# Mutating a minibinder against a bacterial corrinoid adenosyltransferase

The target is a bacterial corrinoid adenosyltransferase, an enzyme that attaches an adenosyl group to vitamin B12 and related molecules. The site consists of a helical surface, an extended loop beside it and the C-terminal tail of the chain shown.

Target sequence: MQKSNLYTKTGDRGTTSLVGGERVRKDSVRLDAYGTLDEFSAHLGVLHARPDVPEICKRQLLTIQNMMFNFGAYLATRPEPDTTPRVSGLSPVDLDAVERWIDSLDSETPRIHAFVLPGGSESAAFAHVARTVCRRAEREILRLSQEEYVDPMLLSYINRLSDYLFILARHLNHVSGVAEITWKLP

Starting binder, 66 residues: MREKEVKFEYGNFDVTLYWRSNFWRVELFDKKNGYYYDLYYADPISLEEMIKLVKKAVDYLEELLR

Backbone model:
């Protein structure tokens, strides 16, 4: 009997839909960003569970997982207009620590003259999976940051984590005696 | 920190190089095809050598994608 009301009411409110669509889109970008950090933390948990990951690296991974929870909580909160920008609680000390972890792992890992492909030992492959998810999270947070303030220290930290996971994967292959997989240029 | 990024265009690609003291991270964006590449070179060779190597990599990718 009454079909026309369904078609016209839902479709013809474009202006309201545009405003509501903008809020839904921004909330979707926010959900994607912190949801990917949760996924990233889960991958760090998989890596942490590996028996061949050194104990010092397991402690570093746990520190990172705690930080990822704090980042997720920070990103899940909409900043209010006309308020002092929120800080993530991250400090330069935290970033310096990741850089020292990278340098320490590098000092124990031989150089190779090649572009590295993700693979090798199973634990190195898991580290590379975590690395690529970390990179996706970074891009999603950058997208959010184009529309609202995001603490720049958070972006710096997650950017450096992908470097940490790269060198950790290299190190895991080295200590396992497994060859790196390389991209061969002619 | 002393880490620097170097950006340039070569062929159809936007190239960003990150010096990480221990390795190079290379971001390539193929503007023609919309492809994104994230590469790691596990030797901190000189910037001049890295630029030459990346240009060789881009030339190879462009030939593959023709």
């Amino acid at each position: 009997m009454q079909k026309s009301n369904l078609y016209t009411k839902t479709g013809d409110r474009g202006t309201t839909s545009l405003v509501g669509g903008e809020r839904v889109r921004k909330d979707s970008v926010r959900l994607d960003a912190y949801g990917t950090l949760d996924e990233f933390s889960a991958h760090l948990g998989v890596l942490h569970a590996r028996p061949d990951v050194p104990e010092i690296c397991k402690r570093q991974l746990l520190t990172i997982q705690n930080m990822m929870f704090n980042f997720g909580a920070y990103l899940a909160t909409r900043p209010e207009p006309d308020t002092t920008p929120r800080v993530s609680g991250l400090s330069p000390v935290d970033l310096d620590a990741v850089e020292r972890w990278i340098d320490s792992l590098d000092s124990e890992t031989p150089r190779i003259h090649a572009f590295v492909l993700p693979g090798g030992s199973e634990s190195a492959a898991f580290a590379h999976v975590a690395r690529t998810v970390c990179r996706r999270a970074e891009r999603e947070i950058l997208r959010l940051s184009q529309e609202e303030y995001v603490d720049p220290m958070l972006l710096s930290y997650i950017n450096r984590l992908s470097d940490y996971l790269f060198i950790l994967a290299r190190h895991l292959n080295h200590v396992s005696g497994v060859a790196e997989i390389t991209w061969k240029l002619p | 920190m002393r880490e620097k990024e170097v950006k340039f265009e070569y062929g159809n690609f936007d190239v960003t190089l990150y010096w990480r003291s221990n390795f190079w991270r290379v971001e390539l964006f193929d503007k023609k095809n919309g492809y994104y590449y994230d590469l790691y070179y596990a030797d901190p060779i000189s910037l001049e050598e890295m630029i030459k190597l990346v240009k060789k990599a881009v030339d190879y990718l462009e030939e593959l994608l023709r």

The target's helices present charged residues such as R131, R135 and D163, along with the aromatic F166. The loop runs from R111 to V116, and the tail carries W183, L185 and P186. The binder lays its fourth strand along the target loop, and its helix faces F115 and the tail.

Nothing here is measured in a lab: the structures are computed, and each effect is judged by how a prediction model scores the interface. Every design is made from the working design, the best so far, and compared with it. In mutation names, the residue always belongs to the binder.

## 1. Y40W

Y40W leaves the prediction about level with the starting design. Binder Y40, on strand 4, forms a backbone hydrogen bond with target V116 and rests its ring against R131 and F166. Tryptophan keeps all of this and also reaches target S162 and D163. There appears to be room for a larger ring, but filling it brings no clear benefit, so Y40 stays.

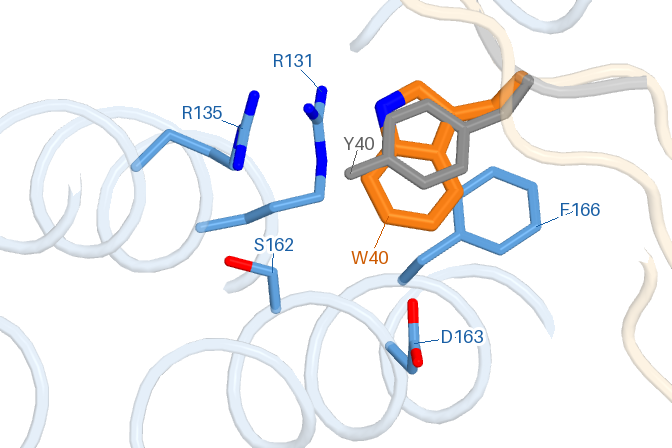
Y40W beside target R131, R135, S162, D163 and F166, with the old side chain in gray, the new one in orange and target residues in blue. Only one of the repeated predictions is pictured each time, with dashes for its possible hydrogen bonds; only those that persist from model to model count as bonds in the text.

## 2. Y41F, L53I and Y60V

Together, Y41F, L53I and Y60V give a predicted gain. Binder position 41, on strand 4, lies against target H113, A114 and F115 with or without its hydroxyl. On the binder helix, I53 meets F115 as leucine did, while V60 keeps W183 and P186 but no longer reaches L185.

Elsewhere, binder D43 gains a backbone hydrogen bond with target I112, and salt bridges form from binder R25 to E138 and from binder D38 to R139. The strand may sit better against the loop, though no single mutation can be credited. All three are carried into the working design.

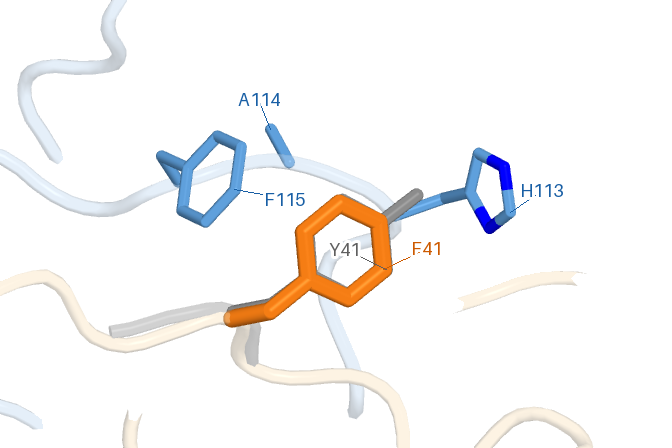
Y41F with target H113, A114 and F115.

## 3. Y40D

Y40D is predicted to be tolerated, with no real change. Aspartate keeps the backbone bond to target V116 and the contact with F166, and replaces ring packing on R131 with a salt bridge. The binder's bridges to E138 and R139 disappear. Since tyrosine, tryptophan and aspartate fare alike, the backbone bond they share may matter more than the side chain. Y40 is retained.

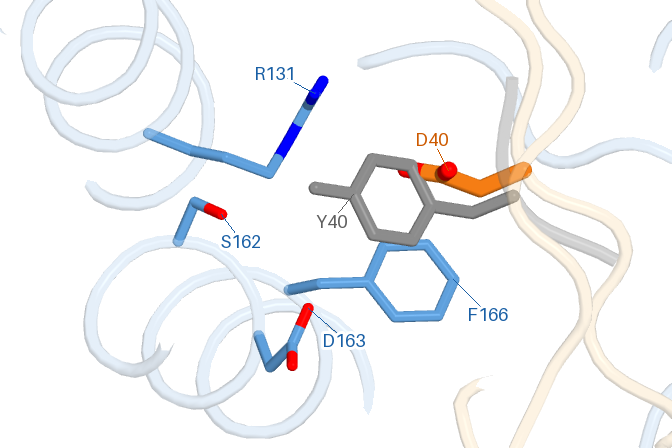
Y40D with target R131, S162, D163 and F166.

## 4. L61M

The L61M design scores about the same as the working design. Both side chains extend from the binder helix onto target W183, and flexible methionine seems to cover the indole ring as adequately as leucine. A new salt bridge from binder R2 to target E99 brings no evident reward. The mutation is not kept.

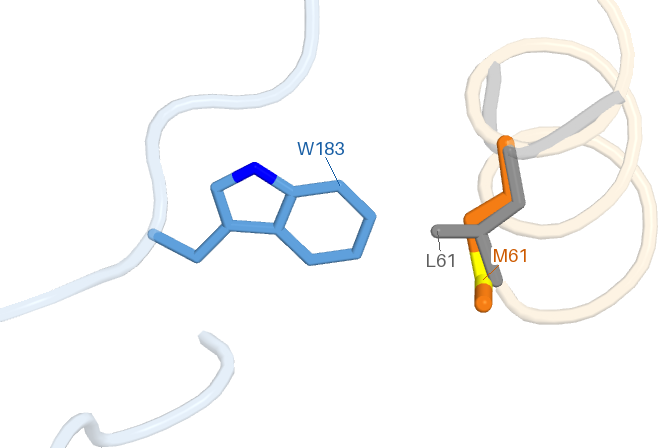
L61M next to target W183.

## 5. E27Y

E27Y is expected neither to help nor to hurt. Binder E27, on strand 3, forms a salt bridge with target R135, which tyrosine only grazes. Other polar contacts rearrange: binder Y36 and Y40 gain hydrogen bonds to R139 and D163, while R25 loses its links to E138 and S162. The E27 bridge looks dispensable, perhaps because binder D38 also pairs with R135. The working design is unchanged.

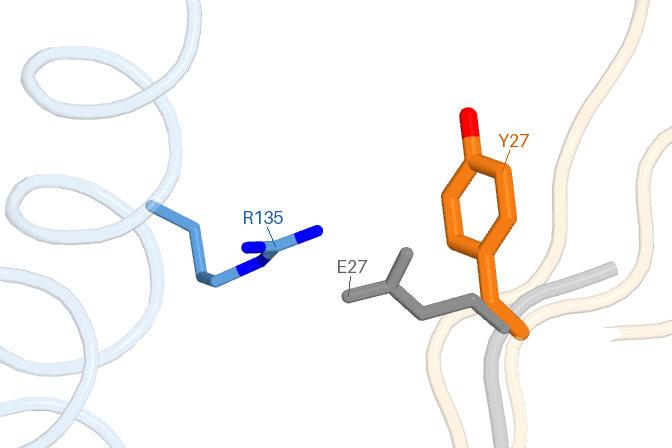
E27Y near target R135.

## 6. F41I, I45M and A57N

Combining F41I, I45M and A57N produces a large predicted loss. Binder I41 still touches target H113, A114 and F115, and M45, in the loop after strand 4, still meets H113. On the helix, N57 keeps F115 and W183 but loses L185. Binder A42 also loses its backbone hydrogen bond with target A114.

A branched side chain in place of a flat ring could disturb the strand pairing, and a polar amide is a poor chemical match for the hydrophobic surface around position 57. These possibilities cannot be separated here, and all three mutations are dropped.

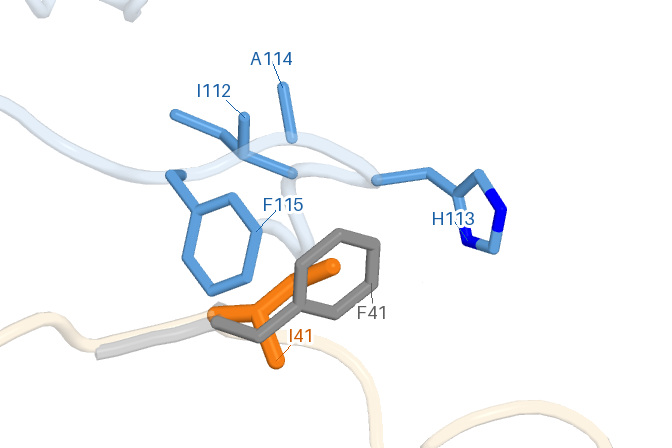
F41I against target I112, H113, A114 and F115.

## 7. F23M

F23M is predicted to be neutral. From a binder loop, F23 lies against target D163 and F166, whereas methionine keeps only F166. Meanwhile, binder V26 and L39 pick up contacts with F115 and W183. A flexible hydrophobic side chain is apparently enough here, but it offers no advantage and F23 remains.

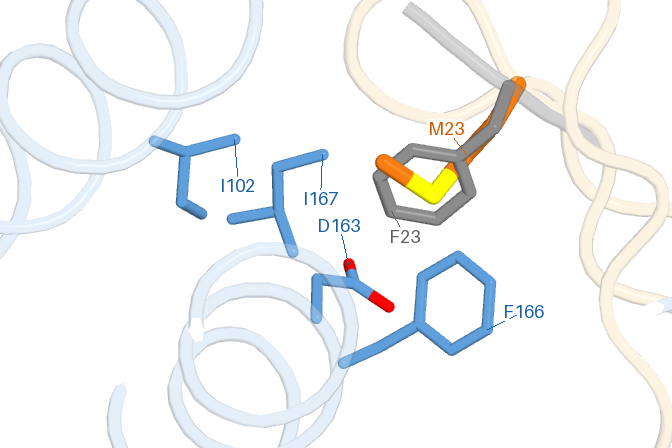
F23M among target I102, D163, F166 and I167.

## 8. I45P

I45P is predicted to be highly damaging. Binder I45 rests against target H113, and proline makes no lasting contact with the target. Binder R25 also loses its contacts with R135 and E138. Beyond uncovering H113, proline restricts the backbone and removes an amide hydrogen, so it may distort the binder loop that follows the target from R111 to H113. Isoleucine stays.

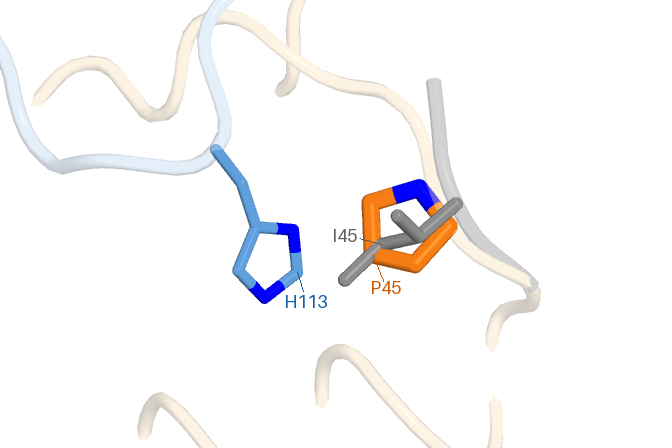
I45P beside target H113.

## 9. E3D

E3D makes no appreciable difference to the prediction. Near the binder's N-terminus, glutamate and aspartate both form a salt bridge with target R160. The shorter side chain still delivers the negative charge, which probably explains the tie. E3 is kept.

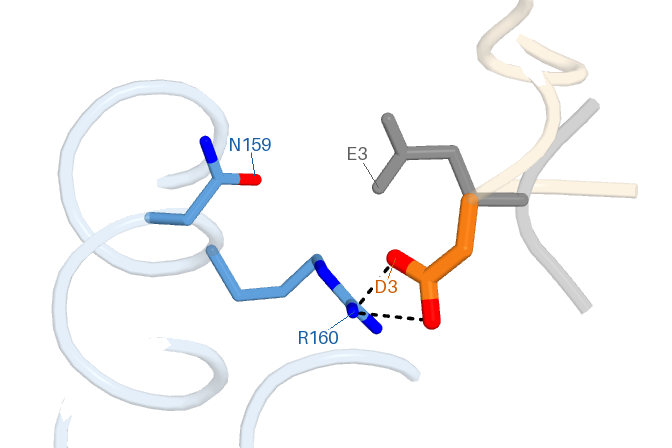
E3D with target N159 and R160.

## 10. E3S, R20N and F41R

The design carrying E3S, R20N and F41R scores far below the working design. Binder S3 gives up the salt bridge to target R160 and hardly reaches it. In a binder loop, R20 has a salt bridge with D163 and a hydrogen bond to N159, while asparagine offers just a hydrogen bond to D163.

Binder R41 still lies along target H113, A114 and F115, but it brings a charge to a largely nonpolar spot, and neighboring A42 stops packing against target I112. Either the lost ion pairs or the lost ring could be responsible. None of the mutations is carried forward.

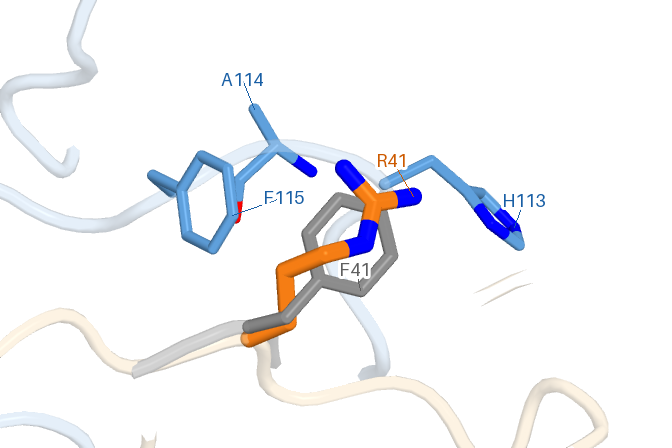
F41R along target H113, A114 and F115.

## 11. R20H, L39I and F41M

With R20H, L39I and F41M, the binder is predicted to bind more weakly. Binder H20 touches and hydrogen-bonds to target D163, but lacks arginine's salt bridge and its bond to N159. On strand 4, I39 keeps F115, and M41 keeps H113, A114 and F115.

Binder S21 and N22 gain hydrogen bonds to target D106 and the T109 backbone, while R25 loses several contacts. The decline is milder than with isoleucine or arginine at 41, perhaps because methionine adapts better to the space, but the accompanying mutations differ too. The set is discarded.

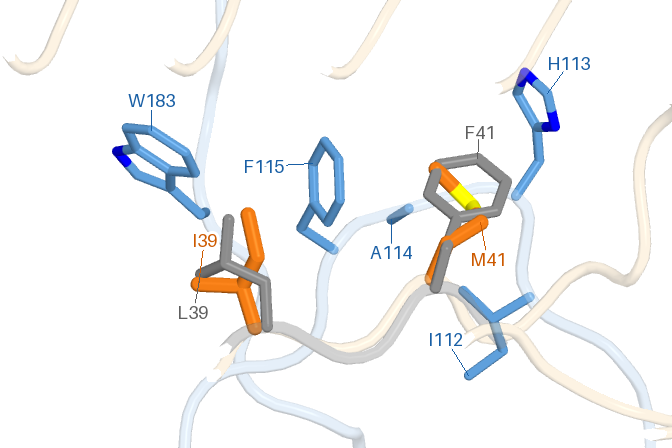
F41M and L39I with target I112, H113, A114, F115 and W183.

## 12. K56R

K56R brings neither a predicted gain nor a loss. Binder K56, on the helix, donates a hydrogen bond to the backbone of target P186. Arginine only brushes L185 and P186, suggesting that this bond at the end of the target chain contributes little. The working design keeps lysine.

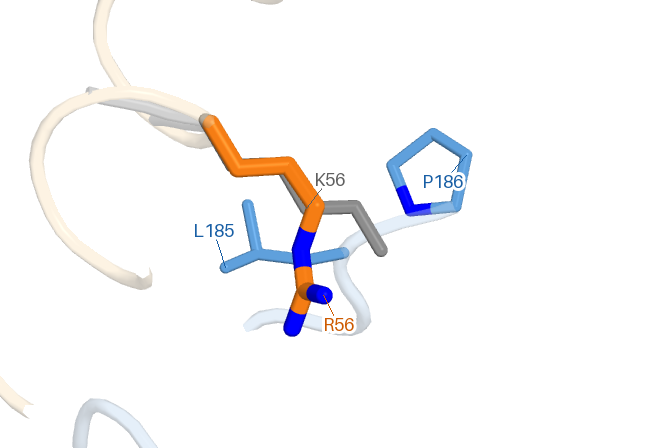
K56R near target L185 and P186.

## 13. Y36S

Y36S is predicted to be tolerated, scoring on a par with the working design. Binder Y36, on strand 4, has only a glancing contact with target R135 and R139, and serine has no consistent contact at all. The salt bridges from binder R25 to E138 and D38 to R139 vanish again without a clear cost, so they seem peripheral. Y36 stays.

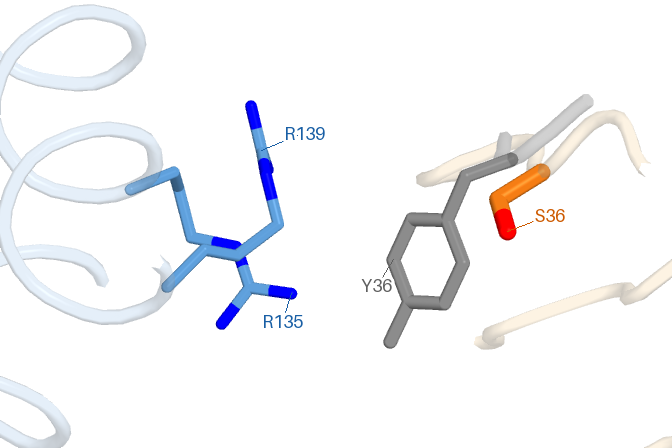
Y36S with target R135 and R139.

## 14. F41L

F41L is expected to hurt badly. Leucine still reaches target A114 and F115 but loses H113. Binder D43 loses its backbone hydrogen bond with target I112, and R25 slips away from R135 and E138.

This design isolates position 41 and shows that hydrophobicity alone does not satisfy the prediction. A flat ring probably spans the stretch from H113 to F115 and steadies the neighboring backbone bonds. That reading also fits the losses in the designs containing I41, R41 and M41, although those residues do touch H113. F41 is retained.

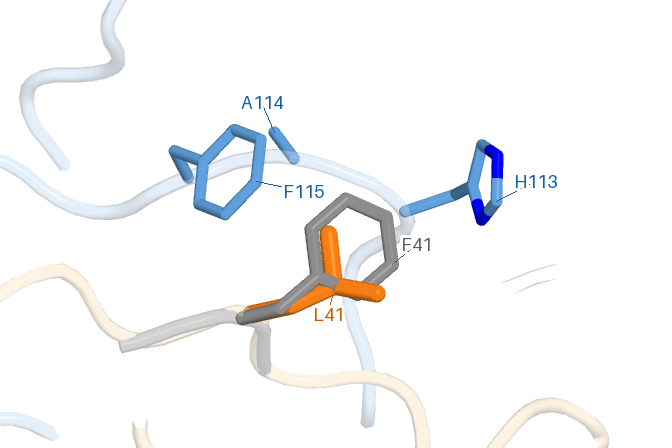
F41L against target H113, A114 and F115.

## 15. F23M, A42L and V60I

F23M, A42L and V60I together are predicted to bind much more weakly. Binder M23 again keeps target F166 and loses D163. L42, just past strand 4, preserves alanine's backbone bonds to I112 and A114 and its packing on I112 and R170, and extends to V116 and F166. On the helix, I60 trades W183 for L185 while keeping P186.

F23M is neutral alone, so suspicion falls on the other mutations or on the combination. Leucine may crowd a space suited to alanine, which would fit binder Y40 losing its packing on target R131, but A42L is not tested separately. None is adopted.

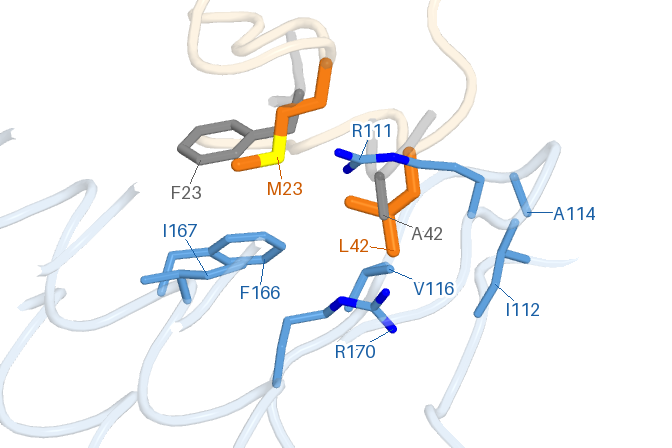
A42L and F23M with target R111, I112, A114, V116, F166, I167 and R170.

## 16. R25E

R25E is predicted to be advantageous. Binder R25, on strand 3, is well connected, with salt bridges to target E138 and D163 and hydrogen bonds to S162 and the N159 backbone. However, it also presses against the positively charged R135. Glutamate gives up those polar links and forms a salt bridge with R135.

Binder R20 takes over the bonds to S162 and the N159 backbone, moving away from R160 and closer to R135. The gain plausibly comes from turning repulsion into attraction while R20 fills the vacated role. R25E joins the working design.

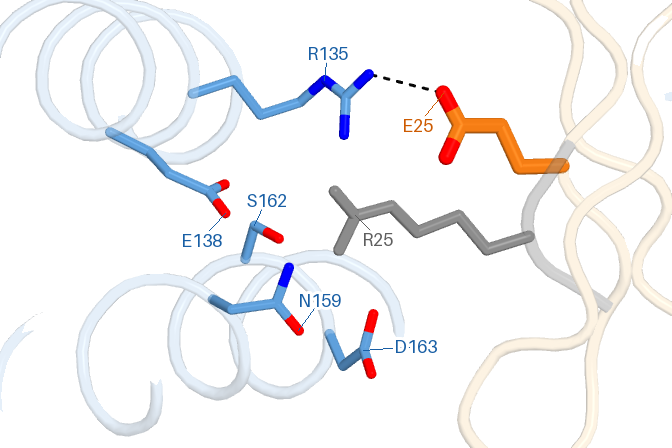
R25E with target R135, E138, N159, S162 and D163.

## 17. M1R

M1R scores level with the new working design. The binder's first residue scarcely reaches target R160 as methionine and makes no stable contact as arginine. Acidic target residues lie in the vicinity, but this presumably mobile chain end does not engage them. M1 stays.

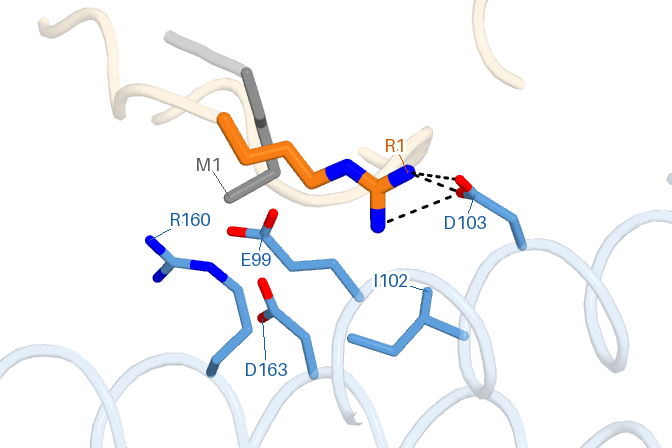
M1R with target E99, I102, D103, R160 and D163.

## The best design and what the target wants

The best design overall is design 16, carrying Y41F, L53I, Y60V and R25E. It scores above the starting binder, and its interface is predicted with confidence.

Final sequence: MREKEVKFEYGNFDVTLYWRSNFWEVELFDKKNGYYYDLYFADPISLEEMIKIVKKAVDVLEELLR

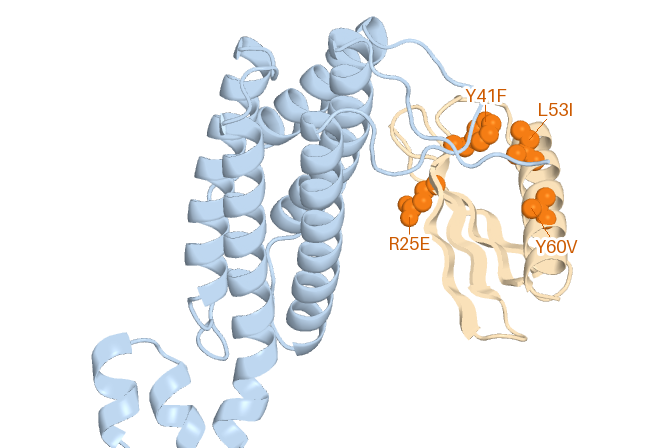
The whole final complex, with the target in pale blue, the binder in pale orange and side chains that differ from the start as orange spheres.

The predictions favor a binder that pairs closely with the target loop, through backbone hydrogen bonds from binder positions 40, 42 and 43 to V116, A114 and I112. Position 41 does best with an aromatic ring across target H113 to F115, and I45 should stay against H113. Leucine at 41 and proline at 45 are the clearest things to avoid. Bulk at 42 and a polar residue at 57 also warrant caution, though each is seen only in combination.

Around this core, the modelled interface uses nonpolar binder side chains: V26, L39, M50 and I53 on target F115, L39, A57, V60 and L61 on the tail, and F23 on F166. On the target's helices, the predictions favor an acid over arginine at binder position 25, joining D38 opposite R135. Arginine at 20, paired with target D163, is worth keeping, although its contribution is not isolated.

Binder positions 1, 3, 23, 27, 36, 40, 56 and 61 accept the substitutions tried with little predicted effect. Extra contacts alone are a poor guide, since the predictions respond more to the fit along the target loop and to the charge at position 25 facing R135.